# Side-chain replacements in a nanobody against an Agrilactobacillus DUF2314 protein

The site on this DUF2314 domain-containing protein from Agrilactobacillus poses a mixed chemical problem: a binder must satisfy the backbone of an exposed strand while covering a helix that carries both hydrophobic and charged side chains. All structures and binding effects described here are computed, and none comes from an experiment.

Target: MAYTLLNRTTLEKADHPSELQLATIDDKMTMVKLGFKAADGSLERMWVKVEAINGDQYRGKLINIPDRIEGLSEGDELNFTKDNIIAINNPQITYECKCADA

Starting nanobody: QVQLQESGGGLVQPGGSLRLSCIASGRTSSIESMGWFRQVPGKERTFVSGIDFGRGILYYVNSVKGRFTISRDRAKNTVYLQMNSLKPEDTAVYYCAALLRGRTSFYWGQGTQVTVSS

Here is the predicted structure of the unmutated complex.
Amino acid sequence: MAYTLLNRTTLEKADHPSELQLATIDDKMTMVKLGFKAADGSLERMWVKVEAINGDQYRGKLINIPDRIEGLSEGDELNFTKDNIIAINNPQITYECKCADA
Amino acid sequence: QVQLQESGGGLVQPGGSLRLSCIASGRTSSIESMGWFRQVPGKERTFVSGIDFGRGILYYVNSVKGRFTISRDRAKNTVYLQMNSLKPEDTAVYYCAALLRGRTSFYWGQGTQVTVSS
């Protein structure tokens, strides 16, 4: 295979999304960042536009242009799991930085 | 384990308001976040709003922003969803969800029906 995907469970907790953040992912406007480990061991962190969600399984379209991975191109579709997601950008989710009190 | 009990659903006219409540019991000190999801028959459950307790961050899907407010009463282990300016497209079963520290899946309540119809 030309690459493997990082598993977020091998990262420190502060370096990957919480389960609540993962639950905000949609198949409309959400982009997720994945870590692509090339055959030579180099790592590229690239964005994928989410197109389909089935439970913990995702399919998406690569947004960035790969630097070192043969056979992978911008626009290619790929499958991944929630364990592969290292960052989320969803412009359809609004958040407020304050604690909700009674 | 954690148990979640929703209440506050019902039938309301467009433009009306409802307040959903979700009371948590059991291992409530381990809860790191709570939220609300909704489901229309034949479709998947979708995110509505959530609270990250540790960070103090509130999340809203844009379609409810400005109309719905999520809040927490820590002393009562209760999370609320104040739903104002309700629209027919808000009609769904609303589920409370809780995530315990160290877990990778939510605990779910039984759901409460919200129907917005004239």
């Amino acid at each position: 295979m030309a690459y493997t995907l990082l598993n977020r469970t091998t990262l420190e907790k502060a370096d990957h999304p919480s389960e609540l953040q993962l639950a905000t992912i949609d198949d409309k406007m959400t982009m997720v960042k994945l870590g692509f480990k090339a055959a030579d061991g180099s790592l590229e962190r690239m964005w994928v536009k989410v197109e389909a969600i089935n439970g913990d399984q995702y399919r998406g379209k690569l947004i960035n242009i790969p630097d070192r991975i043969e056979g992978l191109s911008e626009g290619d579709e790929l499958n991944f799991t929630k364990d592969n997601i290292i960052a989320i950008n969803n412009p359809q989710i609004t958040y407020e930085c304050k604690c909700a009190d009674a | 384990q954690v148990q979640l009990q929703e209440s506050g659903g019902g039938l309301v006219q467009p433009g009306g308001s409802l307040r959903l409540s979700c009371i948590a019991s059991g291992r409530t000190s381990s809860i790191e976040s709570m939220g609300w999801f909704r489901q229309v028959p034949g479709k998947e459950r979708t995110f509505v709003s959530g609270i990250d307790f540790g960070r103090g961050i509130l999340y809203y899907v844009n379609s409810v922003k400005g109309r719905f407010t999520i809040s927490r009463d820590r002393a009562k282990n209760t999370v609320y969803l104040q739903m104002n300016s309700l629209k027919p497209e808000d009609t769904a079963v609303y589920y409370c969800a809780a995530l315990l520290r160290g877990r990778t899946s939510f605990y779910w309540g039984q759901g409460t029906q919200v129907t917005v119809s004239s």

Numbering is sequential along each chain, not an antibody scheme. Each candidate carries replacements in the nanobody and is compared with the template, the best design so far.

## 1. Phe106Tyr

In CDR3, Phe106 rests against the target's helical Leu20 and Ala23. With tyrosine, predicted affinity falls, and no reliable binding pose emerges. The added hydroxyl may be hard to accommodate against this nonpolar patch.

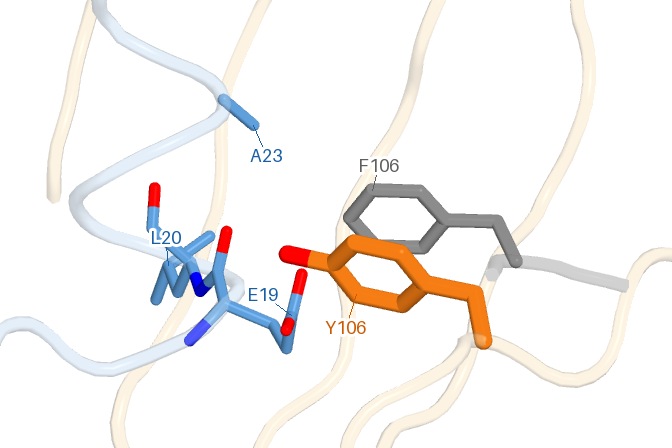
Phe106Tyr near target Glu19, Leu20 and Ala23, with the old side chain gray, the new one orange and target residues blue. Dashes in these pictures mark polar contacts in a single prediction; the text goes by what most predictions agree on, which may be fewer bonds.

## 2. Tyr59Pro

Tyr59 in CDR2 spans helix and strand, touching target Leu20, Gln21, Ile93 and Tyr95. Proline ranks better and enters the template. It keeps only Leu20 and Tyr95, but new hydrogen bonds join binder Asp52 to target Ser18, and binder Arg55 to the backbone of target Lys13 and His16. A smaller residue plausibly lets CDR2 settle closer.

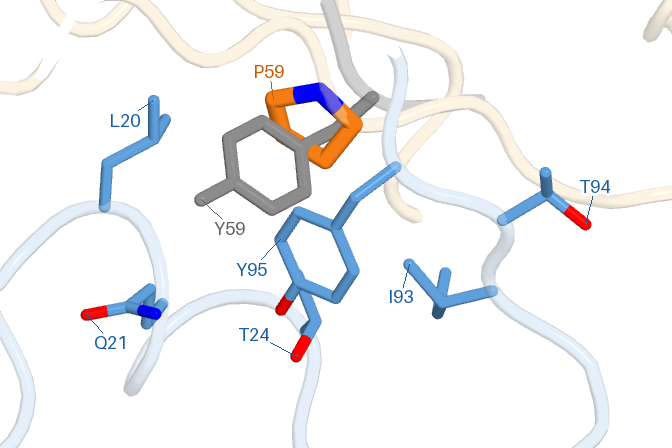
Tyr59Pro near target Leu20, Gln21, Ile93 and Tyr95.

## 3. Ser30Asp, Ser33Ala, Pro59Tyr, Leu99Val

Ser30 has no lasting contact, Ser33 touches target Leu20, Pro59 touches Leu20 and Tyr95, and Leu99 meets Glu19. The candidate scores far below the template. Ala33 and Val99 keep their partners and Tyr59 regains its wider reach, but binder Arg55 loses target Lys13 and Ser18. This fits tyrosine displacing CDR2, though its effect is not isolated.

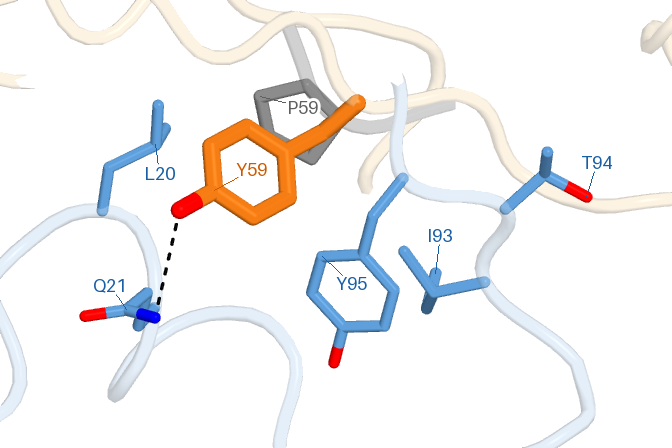
Pro59Tyr near target Leu20, Gln21, Ile93 and Tyr95.

## 4. Asp52Gly, Gly56Asn, Phe106Leu

Asp52 hydrogen-bonds to target Ser18, Gly56 pairs backbones with Lys98, and Phe106 covers Leu20 and Ala23. Predicted affinity drops sharply, and the binder cannot be placed with confidence. Losing a hydrogen bond, a glycine's flexibility or an aromatic surface could each be responsible.

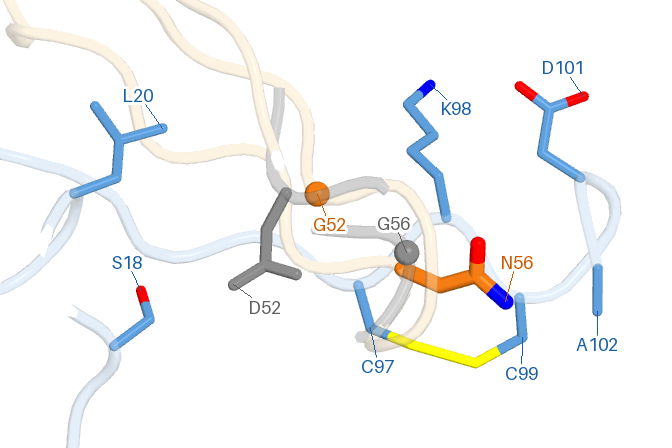
Gly56Asn and Asp52Gly near target Ser18, Leu20 and Lys98.

## 5. Pro59Ile, Leu99Val, Thr104Asn

Pro59 contacts target Leu20 and Tyr95. Leu99 and Thr104 touch target Glu19, and the Thr104 backbone bonds to Lys82. This combination ranks better and becomes the template. Ile59 and Val99 keep the same partners, Asn104 retains only Lys82, and framework Phe47 now reaches target Leu20. Snugger hydrophobic packing is a plausible cause, although the replacements share the credit.

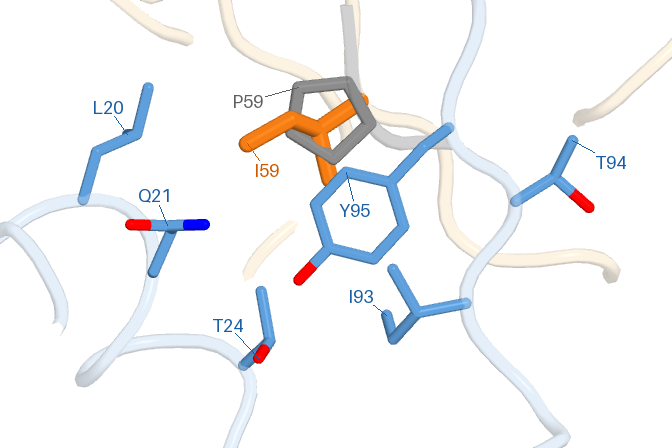
Pro59Ile near target Leu20 and Tyr95.

## 6. Ile51Asp, Leu58Phe, Ile59Asn, Asn104Asp

Ile51 grazes target Leu20, Leu58 lies against Lys98 and pairs backbones with Glu96, Ile59 touches Leu20 and Tyr95, and Asn104 bonds to Lys82. The result ranks much worse. Phe58 keeps its contacts, and Asp51 and Asp104 form salt bridges with target Lys98 and Lys82. However, Asn59 loses Leu20 and Asp104 approaches the like-charged target Asp56, which may outweigh those gains.

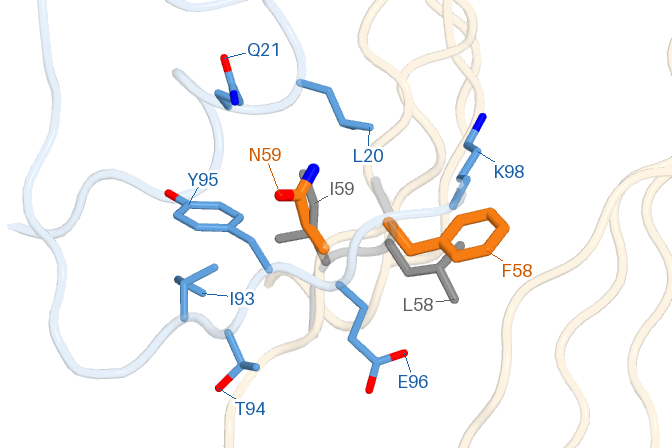
Ile59Asn and Leu58Phe near target Leu20, Tyr95, Glu96 and Lys98.

## 7. Ser33Pro, Ser105His, Phe106Val

Ser33 and Phe106 both contact target Leu20, Phe106 also meets Ala23, and Ser105 skims Glu19. The replacements are expected to hurt badly, leaving no dependable pose. Proline may distort CDR1, or valine may cover too little of the helix.

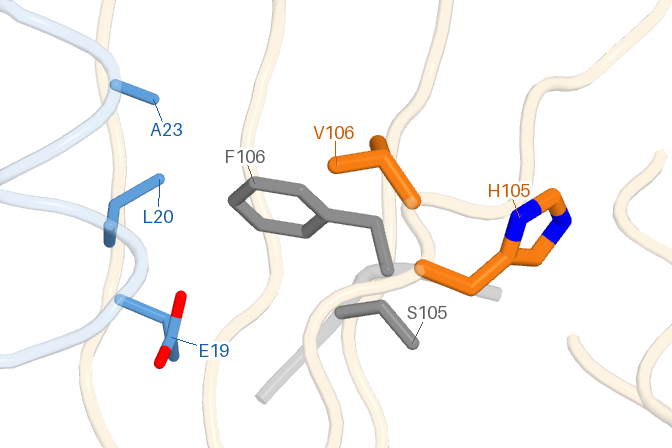
Phe106Val and Ser105His near target Glu19, Leu20 and Ala23.

## 8. Glu32Leu, Ile51Asp, Ser105Asn, Phe106Lys

Glu32 lightly touches target Lys13 and Ser18, Ile51 grazes Leu20, and Ser105 grazes Glu19, while Phe106 sits on Leu20 and Ala23. The candidate scores about level with the template, which stays. Leu32 and Lys106 make little contact, and binder Phe37 and Phe47 lose some helix packing. Asp51 forms a salt bridge with target Lys98 and Asn105 hydrogen-bonds to Glu19, so polar gains may offset hydrophobic losses.

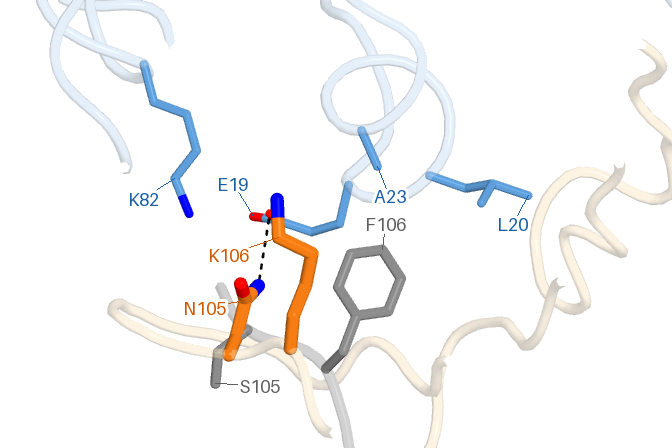
Phe106Lys and Ser105Asn near target Glu19, Leu20, Ala23 and Lys82.

## 9. Ile51Val, Leu58Tyr, Ser105Tyr, Phe106Leu

Ile51 and Ser105 brush target Leu20 and Glu19 respectively, Leu58 engages Glu96 and Lys98, and Phe106 covers Leu20 and Ala23. Predicted affinity falls. Val51, Tyr58 and Tyr105 preserve the old contacts, but Leu106 hardly reaches the helix and binder Ile59 loses target Leu20. Thinner helix coverage is the likely cost, even though binder Phe37 picks up Leu20.

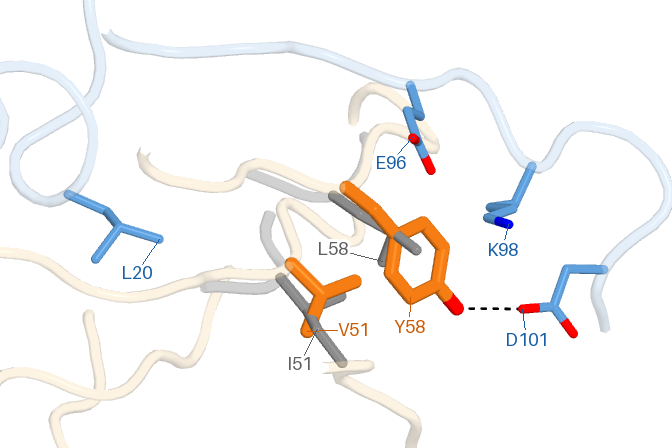
Leu58Tyr and Ile51Val near target Leu20, Glu96 and Lys98.

## 10. Ser33Ala, Ile59Tyr, Asn104Thr

Ser33 touches target Leu20, Ile59 touches Leu20 and Tyr95, and the Asn104 backbone holds Lys82. The candidate ranks far worse. Ala33 keeps its contact, Tyr59 adds target Gln21 and Ile93, and Thr104 adds Glu19, yet binder Phe47 and Phe106 both lose Leu20. The bulky tyrosine may prop the surfaces apart.

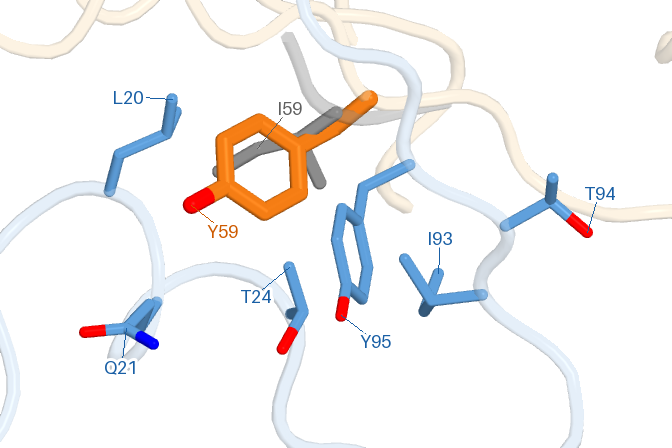
Ile59Tyr near target Leu20, Gln21, Ile93 and Tyr95.

## 11. Gly50Tyr, Gly102Gln, Asn104Gln

Gly50 and Gly102 make glancing contact with target Leu20 and Lys13 respectively, and Asn104 bonds to Lys82. Predicted affinity falls steeply, and the pose becomes uncertain. Either glycine may occupy a position with little room for a large side chain.

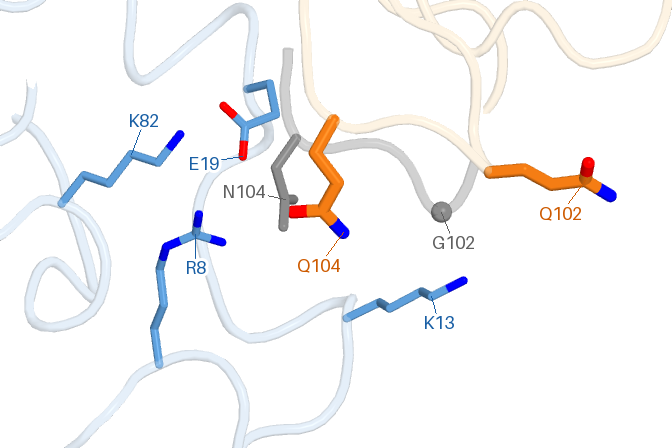
Asn104Gln and Gly102Gln near target Arg8, Lys13, Glu19 and Lys82.

## 12. Gly54Asp, Ile59Tyr, Asn104Thr

Gly54 has no persistent partner, Ile59 bridges target Leu20 and Tyr95, and Asn104 bonds to Lys82. This set scores well below the template. Asp54 gains a salt bridge to target Lys13, Tyr59 a hydrogen bond to Gln21, and Thr104 packing against Lys82. As in candidate 10, binder Phe47 and Phe106 lose Leu20, which points to the shared replacements at 59 and 104.

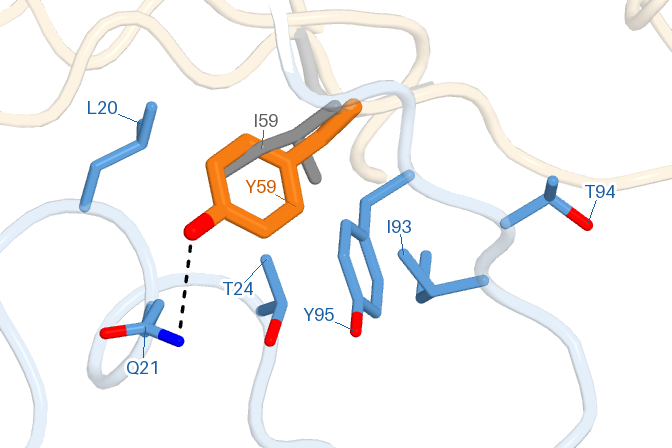
Ile59Tyr near target Leu20, Gln21, Ile93 and Tyr95.

## 13. Gly50Arg, Arg55Met, Val99Leu, Asn104Gly

Gly50 skims target Leu20, Arg55 touches Ser18 and bonds to the Lys13 and His16 backbone, Val99 meets Glu19, and Asn104 holds Lys82. Together the replacements are expected to hurt severely, and no convincing pose is found. Methionine cannot donate arginine's side-chain hydrogen bonds, and Arg50 may crowd the helix.

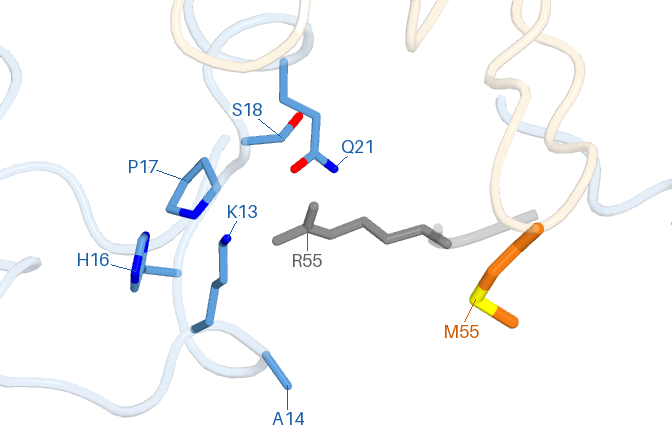
Arg55Met near target Lys13, His16, Ser18 and Gln21.

## 14. Ser30Asp, Met34Val, Arg103Glu, Ser105Arg

Ser30 makes no regular contact, Met34 grazes target Leu20, and Arg103 and Ser105 graze Glu19. Predicted affinity rises, and all four replacements are carried forward. The contacts are essentially unchanged and do not explain the gain.

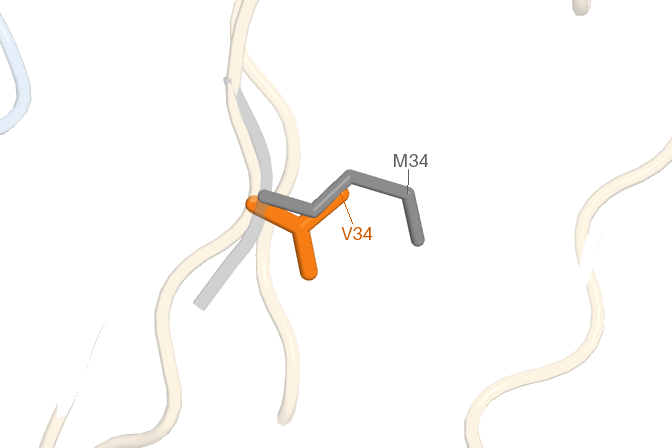
Met34Val, with no target residue close enough to be drawn.

## 15. Gly50Tyr, Ile59Ala, Arg105Gly

Gly50 and Arg105 lightly touch target Leu20 and Glu19 respectively, while Ile59 contacts Leu20 and Tyr95. The candidate ranks much worse. Tyr50 reaches target Leu20, Gln21, Thr24 and Tyr95, and Gly105 stays marginal. Ala59 and binder Phe47 lose Leu20, and binder Ile51 and Arg55 lose packing, suggesting that the new ring disturbs the existing fit.

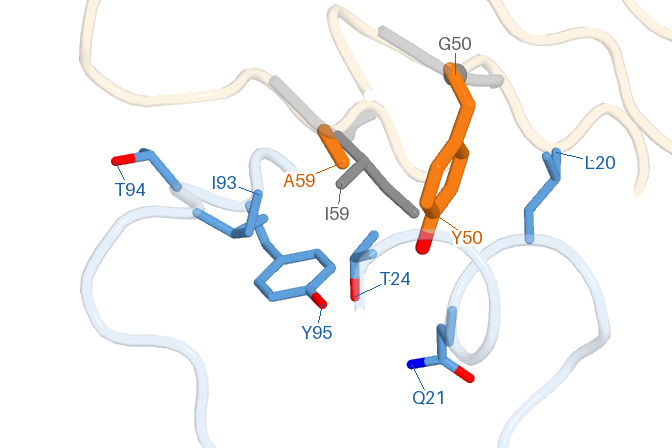
Ile59Ala and Gly50Tyr near target Leu20, Gln21, Thr24 and Tyr95.

## 16. Leu58Met

Leu58 pairs backbones with target Glu96 and leans on Lys98. Methionine leaves predicted affinity essentially unchanged, so leucine stays. Met58 keeps both interactions and adds packing against Glu96, while binder Arg55 loses target Ser18. The tolerance probably reflects a position that works mainly through its backbone.

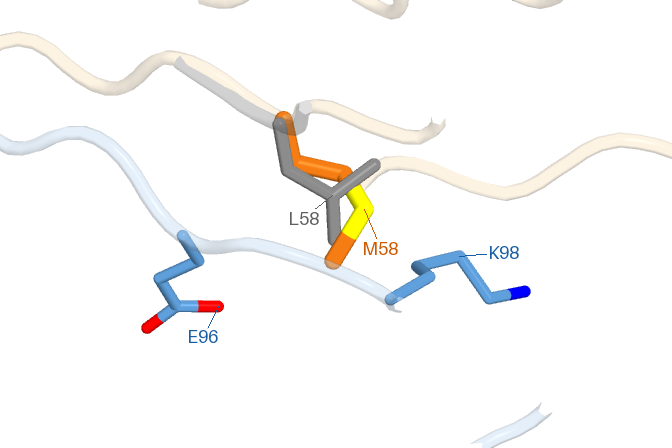
Leu58Met beside target Glu96 and Lys98.

## The final design

Candidate 14 is the best overall, ranking far above the start with a confidently predicted interface. It carries Ser30Asp, Met34Val, Tyr59Ile, Leu99Val, Arg103Glu, Thr104Asn and Ser105Arg.

Final nanobody: QVQLQESGGGLVQPGGSLRLSCIASGRTSDIESVGWFRQVPGKERTFVSGIDFGRGILIYVNSVKGRFTISRDRAKNTVYLQMNSLKPEDTAVYYCAAVLRGENRFYWGQGTQVTVSS

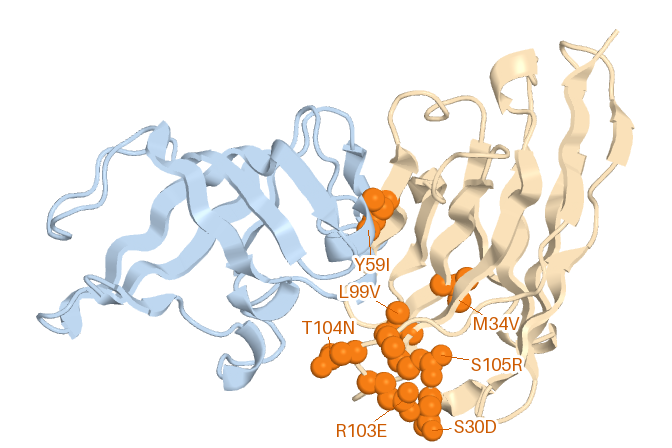
The final complex, with the target pale blue, the binder pale orange and side chains that differ from the start as orange spheres.

## What the predictions favor

The modelled interface rests on backbone pairing of binder Gly56, Leu58, Tyr60 and Asn62 with target Lys98, Glu96, Thr94 and Gln92. Beside it, binder Phe37, Phe47, Ile59 and Phe106 cover the helix around target Leu20 and Ala23. Binder Arg55 supplies hydrogen-bond donors to the target's Lys13–His16 loop, and the Asn104 backbone holds target Lys82.

The predictions favor a compact hydrophobic residue at binder position 59, isoleucine or proline rather than tyrosine. They also favor phenylalanine at 106, although lysine is tolerated in one combination, while position 58 accepts leucine or methionine. Large side chains at 50 appear best avoided, though they are only tested alongside other replacements. Added salt bridges or hydrogen bonds are not expected to improve a design that gives up packing around target Leu20.